# Substitutions in a minibinder against N5-carboxyaminoimidazole ribonucleotide mutase

The target was bacterial N5-carboxyaminoimidazole ribonucleotide mutase.

Target sequence: MSVYVVIGSKHDFSYALKCIELLDKFGIQHRLFIASAHRTPEKIDEILHLVKENHIQVLIAMAGYAAHLPGVLAARALCPVIGVPLDSSSLLGLDALFSIVQMPAGIPCACVGIGESGAKNAAILAAEILALQNSQLQERIKAYREEMKEAVIQANREIAP

Starting binder sequence: MTPTERRIIALKIEIRGIRNELLAIAEASKDDPDNEEANRRIAAAVELYQAVYAQLVEARADLAEERRRAQ

This is the structural model for those sequences.
Amino acid sequence: MSVYVVIGSKHDFSYALKCIELLDKFGIQHRLFIASAHRTPEKIDEILHLVKENHIQVLIAMAGYAAHLPGVLAARALCPVIGVPLDSSSLLGLDALFSIVQMPAGIPCACVGIGESGAKNAAILAAEILALQNSQLQERIKAYREEMKEAVIQANREIAP
Amino acid sequence: MTPTERRIIALKIEIRGIRNELLAIAEASKDDPDNEEANRRIAAAVELYQAVYAQLVEARADLAEERRRAQ
């Protein structure tokens, strides 16, 4: 199982890393691409060819500013695209957020929260999509949710007198 | 531990090192996004990351095959 992670700039790697670390925790392979919707359209064509050739079922696309990358991929890919708006501009990611969520009817792009937490949630959402047909992955997601629950229980124990 | 298991550990350590280098370069050049030396180093490190990750995928497949043959 593989997920493609596409970032709009090499400076966005720290966000991609948060996503990749969770994908690895779930046993999901990844491939990282750097592409700009306007500056490297040939790279977009290459990515979409590989998505078809390798039967990729989910794309994660991360971009800041007026983030066109997720929408361009969503318009052409036949699999779900999860857009991660990045908070790298002075608008703190609101420009990226609106660029992703305001897709025309019939061409959806999924969107998660802005920044690092969004990057992590994109990995989890991708895992949930893949788990629809993979019971082992479903069990790993269940175990991850139990880890989070136990962390809250343990935190309450630590503040108890 | 098998030779394949040792190779997997070594590849994971190498990946962690490349990841840390990328984060360090990005942090050091965050106020100078047109820094050509930093941009060249980042591009080279991303290419190296992808190459090492491909080897890790192959090594994990090799280990799975070795375990099937041992049954």

All structures and outcomes described here were computed predictions, not laboratory measurements.

## 1. Q50->N

With Q50->N, in the binder's second helix, predicted binding was far stronger, and this mutant became the running best. The starting design could not be placed on the target with confidence, so there were no old contacts to compare. N50 lay against target R31 and hydrogen-bonded to the backbone of target L32. Asparagine carries the same amide as glutamine on a side chain one carbon shorter, which may have suited the distance to this target strand.

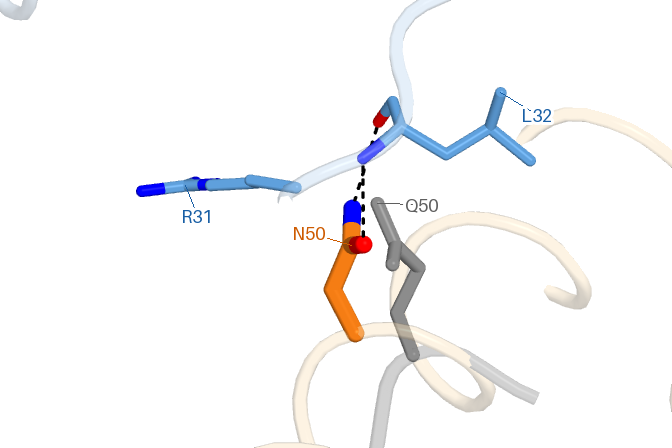
Q50->N beside target R31 and L32, with the old side chain in gray, the new one in orange and target residues in blue. Dashes in these pictures mark polar contacts in a single prediction; the text counts only contacts that most of the models share.

## 2. A26->G/S29->T

The first-helix pair A26->G/S29->T ranked about the same as the running best and was not kept. Glycine gave up alanine's packing against target K10 and H11 but preserved the backbone hydrogen bond to H11. Threonine, like serine, only grazed those residues. Elsewhere, binder N39 came to rest against target K10, perhaps offsetting the missing methyl group.

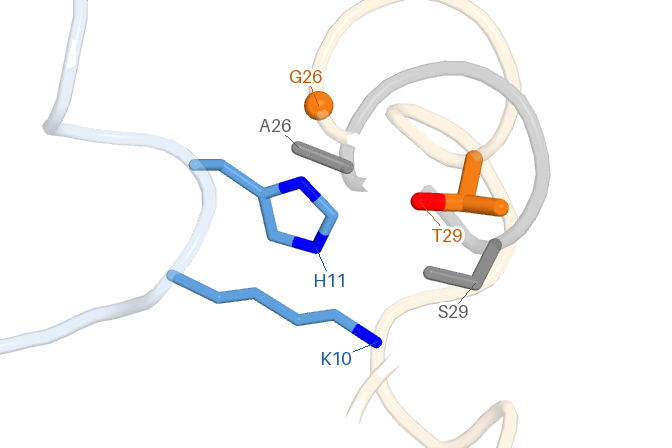
A26->G/S29->T with target K10 and H11.

## 3. L22->V/A26->G

L22->V/A26->G was predicted to be harmless but brought no gain, so the running best stood. Valine still met target F13 as leucine had, while glycine retained only a glancing contact with target H11. This stretch of the first helix apparently accepted smaller residues, with valine supplying enough nonpolar surface for the phenylalanine ring.

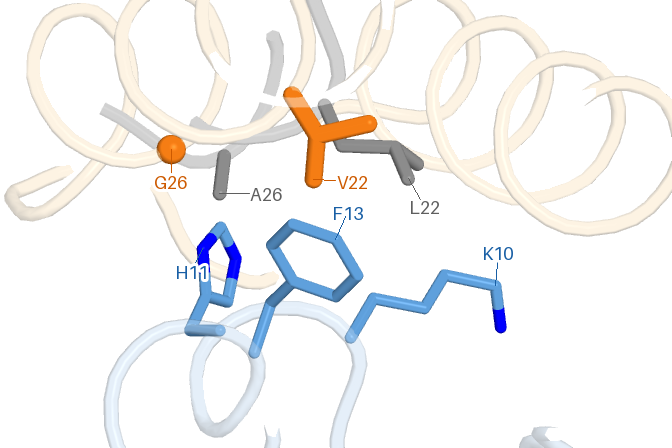
L22->V/A26->G near target K10, H11 and F13.

## 4. L23->H/A26->H

L23->H/A26->H was predicted to destabilize the complex severely and was discarded. Binder L23 had nestled against F13, S14 and L17 on a target helix, where histidine found no lasting contact. Binder H26 touched target H11 but lacked alanine's backbone hydrogen bond and its packing on target K10.

Other contacts shifted too: binder R19 left target F13 and paired with target E21, and the salt bridge between binder D34 and target R39 broke. The polar rings probably fitted this surface poorly, though the mutant did not separate their effects.

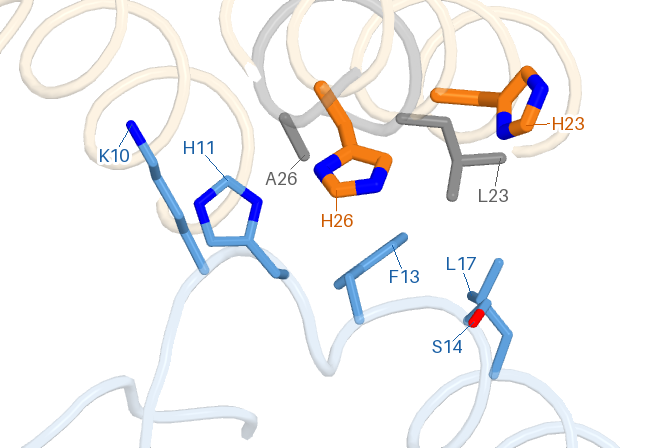
L23->H/A26->H with target K10, H11, F13, S14 and L17.

## 5. A26->Y

The single substitution A26->Y ranked far worse than the running best. Tyrosine leaned on target H11, but the backbone hydrogen bond and the contact with target K10 disappeared. Binder L23, D34 and Y49 also parted from target F13, R39 and L32, respectively. Such scattered losses suggested that a large ring at position 26 pushed the whole binder out of place.

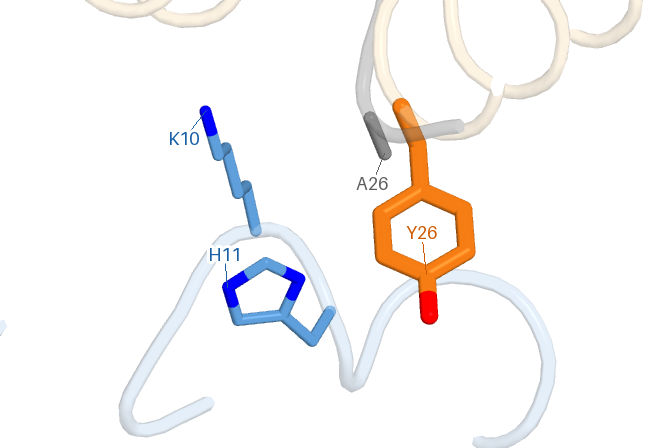
A26->Y next to target K10 and H11.

## 6. A26->L

Predicted binding was weaker with A26->L, and alanine stayed. Leucine still packed against target K10 and H11 and even reached target F13, yet the backbone hydrogen bond was gone. Once again, binder D34 lost target R39 and binder Y49 lost target L32. Extra local packing seemed a poor trade when the added bulk disturbed other parts of the interface.

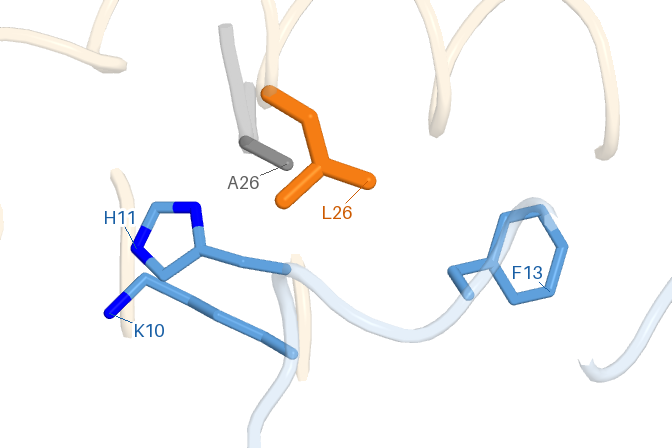
A26->L among target K10, H11 and F13.

## 7. V46->Y/R60->K

V46->Y/R60->K, both in the second helix, was predicted to be harmful and was dropped. Valine had touched only target I34, whereas tyrosine spread across target I7, K10, F13, L32 and I34 and hydrogen-bonded to the K10 backbone. However, binder A26 lost its hold on target K10 and H11, and binder D34 its bridge to target R39.

Lysine did not maintain arginine's salt bridge with target D24, which paired with binder R19 instead. Crowding by tyrosine was a plausible cause of the decline, but neither substitution was tested alone.

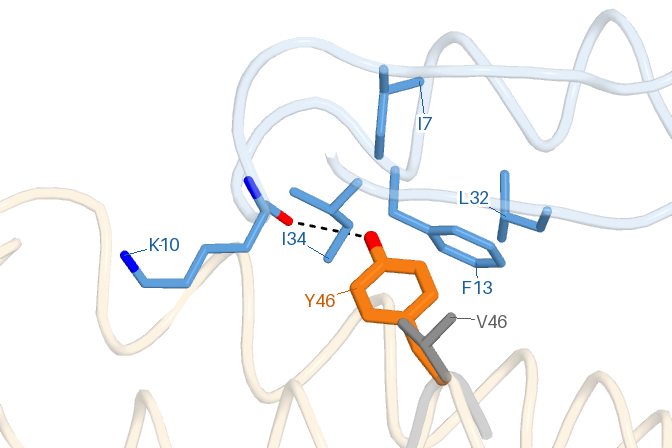
V46->Y with target I7, K10, F13, L32 and I34.

## 8. L22->E

The L22->E mutant ranked worse, leaving the running best unchanged. Glutamate remained against target F13, but one helical turn away, binder A26 lost its packing on target K10 and its hydrogen bond to target H11. Since valine had been tolerated at position 22, the likely problem was a charged carboxylate where the aromatic ring favored a hydrophobic partner.

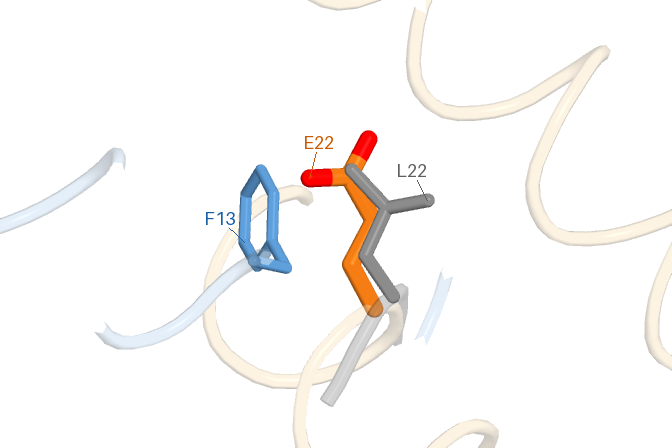
L22->E beside target F13.

## 9. Y49->E

In the second helix, Y49->E was predicted to be damaging and was not carried forward. Tyrosine had both hydrogen-bonded to target H30 and packed against target H30 and L32. Glutamate kept only the hydrogen bond, and binder A26 also slipped off target K10. A polar tip alone apparently could not replace a ring lying across the target strand.

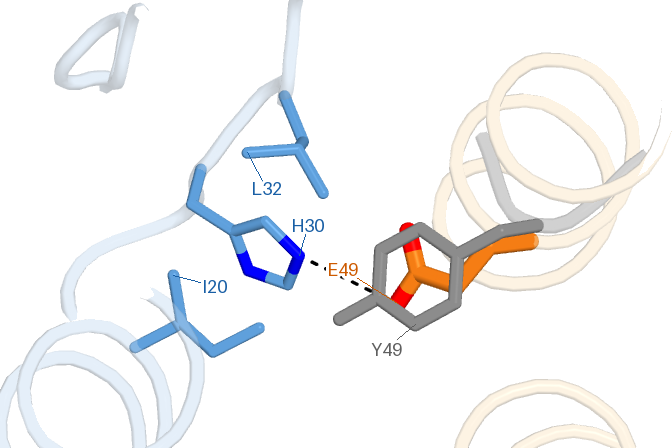
Y49->E near target I20, H30 and L32.

## 10. R19->Q

R19->Q, in the first helix, was predicted to stabilize the complex and joined N50 in the running best. Glutamine rested on target F13 and L17 just as arginine had, so the contacts did not explain the gain. One possibility was that a neutral side chain was easier to draw out of water onto this hydrophobic patch.

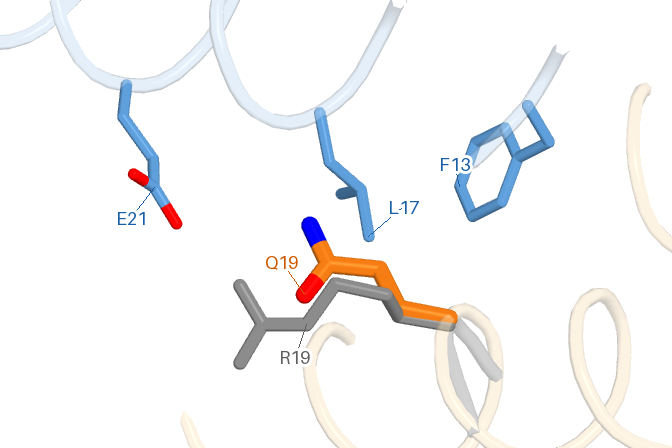
R19->Q with target F13, L17 and E21.

## 11. L23->G

Against the new running best, L23->G weakened predicted binding and was rejected. Leucine's contacts with target F13, S14 and L17 vanished, and nothing replaced them. Glycine also tends to loosen helices. Together with the earlier histidine, which likewise failed to engage the target, this suggested that position 23 needed a substantial nonpolar side chain.

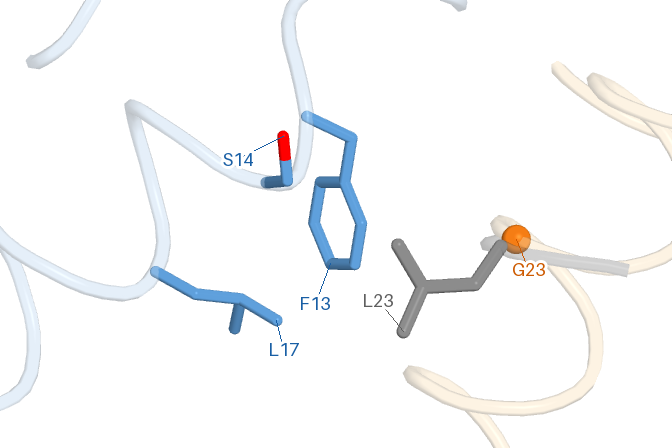
L23->G opposite target F13, S14 and L17.

## 12. Y53->R

Y53->R, in the second helix, was predicted to be tolerated, with no advantage that would displace the running best. Tyrosine had lain along target Q29 and H30. Arginine kept the H30 contact and formed a salt bridge with target D24, but binder R60 lost its own bridge to that aspartate. The new ion pair therefore looked like an exchange with little net benefit.

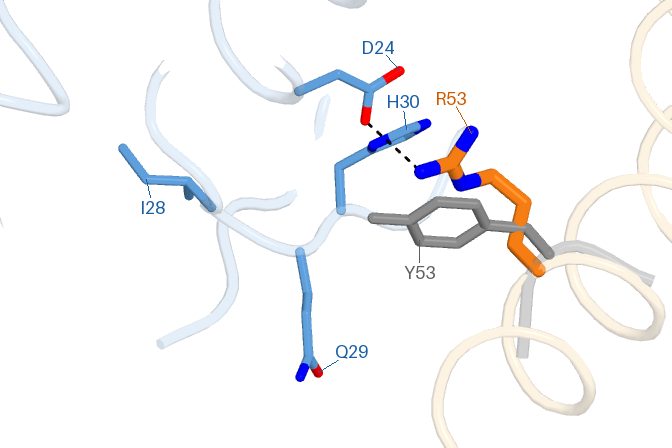
Y53->R with target D24, I28, Q29 and H30.

## 13. A26->T/Y49->N

A26->T/Y49->N ranked worse and was set aside. Threonine only brushed target K10 and H11, without alanine's backbone hydrogen bond. Asparagine, like glutamate before it, bonded to target H30 but lacked tyrosine's packing on target H30 and L32. New contacts from binder N39 to target K10 and from binder Y53 to target D24 did not rescue the mutant. Either substitution, or both, could have been responsible.

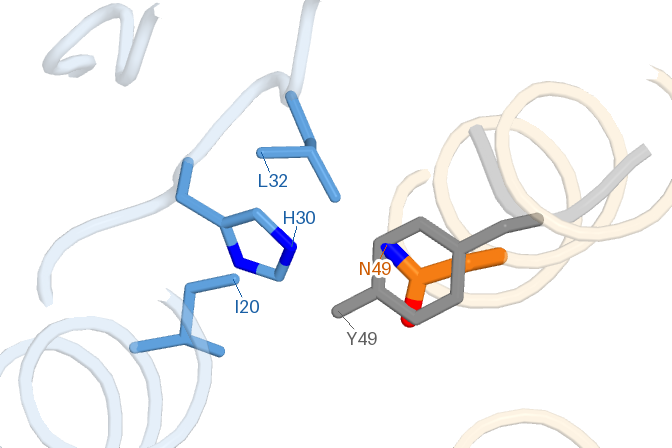
Y49->N near target I20, H30 and L32.

## 14. Y53->N

Y53->N was predicted to be harmful, so tyrosine remained. Asparagine made a hydrogen bond to the backbone of target H30 but surrendered the packing along target Q29 and H30. An interface hydrogen bond often just replaces one made to water, and this one probably could not repay the lost surface contact.

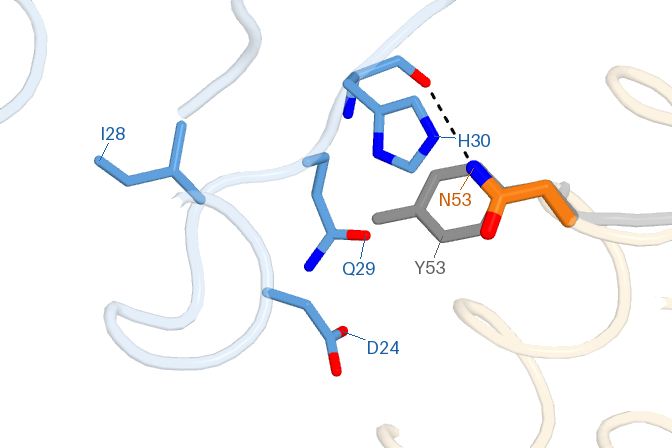
Y53->N alongside target D24, I28, Q29 and H30.

## 15. Y53->L

Predicted binding was essentially unchanged by Y53->L, which was not adopted. Leucine no longer reached target Q29 but still sat against target H30. Tyrosine, arginine and leucine all packed on that histidine and ranked alike, whereas asparagine did not and fell behind. Covering target H30 thus seemed more important than having an aromatic ring.

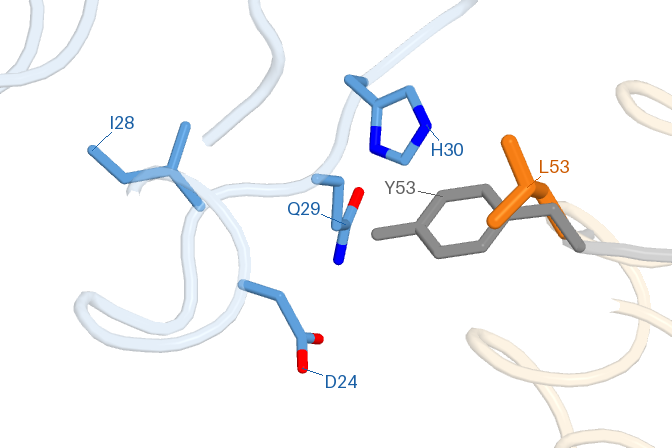
Y53->L near target D24, I28, Q29 and H30.

## 16. A26->M/R60->Q

A26->M/R60->Q was predicted to destabilize the complex, and the running best held. Methionine skimmed target K10, H11 and F13 while forfeiting the backbone hydrogen bond to H11. Glutamine lost arginine's salt bridge with target D24 and found no stable partner. The result fitted the pattern of larger residues faring poorly at position 26, although the lost bridge may also have contributed.

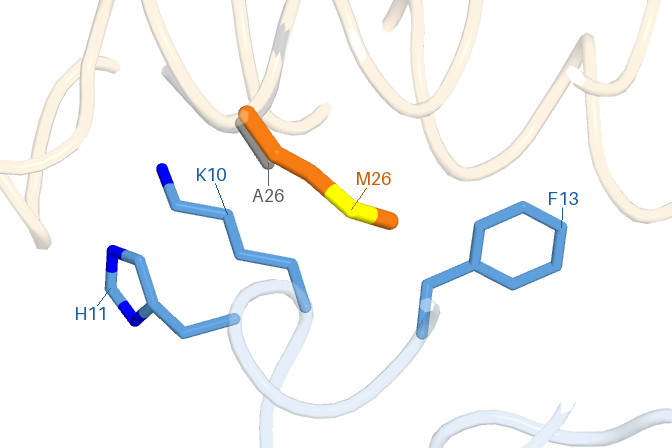
A26->M with target K10, H11 and F13.

## 17. I42->F/R60->W

The second-helix pair I42->F/R60->W was predicted to be advantageous and became the running best. Isoleucine had reached only target K10, whereas phenylalanine settled among target I7, K10, F13 and I34. Binder S29 gained a hydrogen bond to target K10, and binder V46 gave up target I34.

Tryptophan made no consistent contact with the target, so the mutant improved despite losing the salt bridge to target D24. The phenylalanine's fit in a largely hydrophobic site was an appealing explanation, but without single substitutions the gain belonged to the pair.

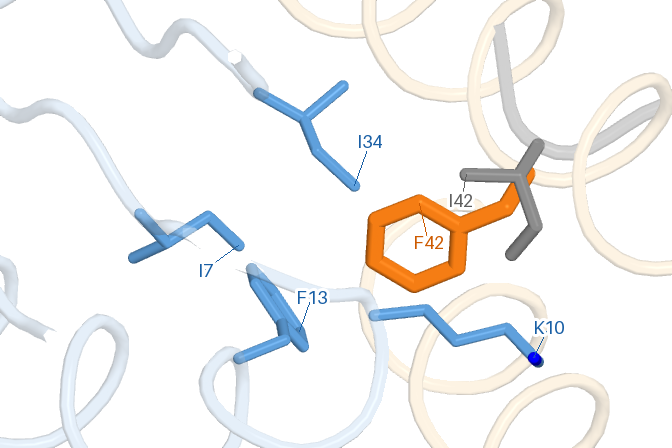
I42->F among target I7, K10, F13 and I34.

## What the predictions favored

The best design combined R19->Q/I42->F/Q50->N/R60->W. It ranked far better than the start, and its interface was predicted with confidence.

Final binder sequence: MTPTERRIIALKIEIRGIQNELLAIAEASKDDPDNEEANRRFAAAVELYNAVYAQLVEAWADLAEERRRAQ

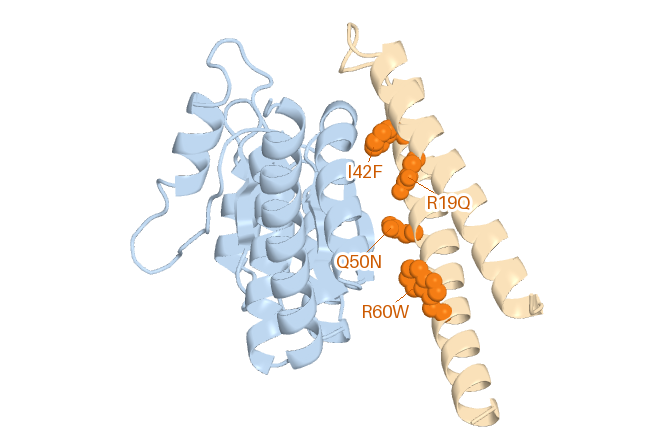
The whole final complex, with the target in pale blue, the binder in pale orange and side chains that differ from the start as orange spheres.

On the binder's first helix, the predictions favored uncharged side chains around target F13: an aliphatic residue at 22, leucine at 23 and glutamine over arginine at 19. Position 26 did best when small, as alanine or glycine, probably because its backbone had to approach target H11. Binder S29, P33 and N39 hydrogen-bonded to target K10 in the final model, while binder D34 and E47 formed salt bridges with target R39 and K43, respectively, though none of these positions was tested alone.

On the second helix, the favored design placed F42 between the target's helix and strands, and set V46, Y49, N50, Y53 and V57 along the target strand from Q29 to L32. Asparagine at 50, bonded to that strand's backbone, gave the largest predicted gain. Position 49 favored tyrosine's combination of packing and hydrogen bonding, while 53 accepted varied side chains that covered target H30. The final design needed no target contact from position 60.

The predictions argued against bulk at binder position 26, a negative charge at 22, removing the leucine at 23, and trading the packing at 49 or 53 for a hydrogen bond alone.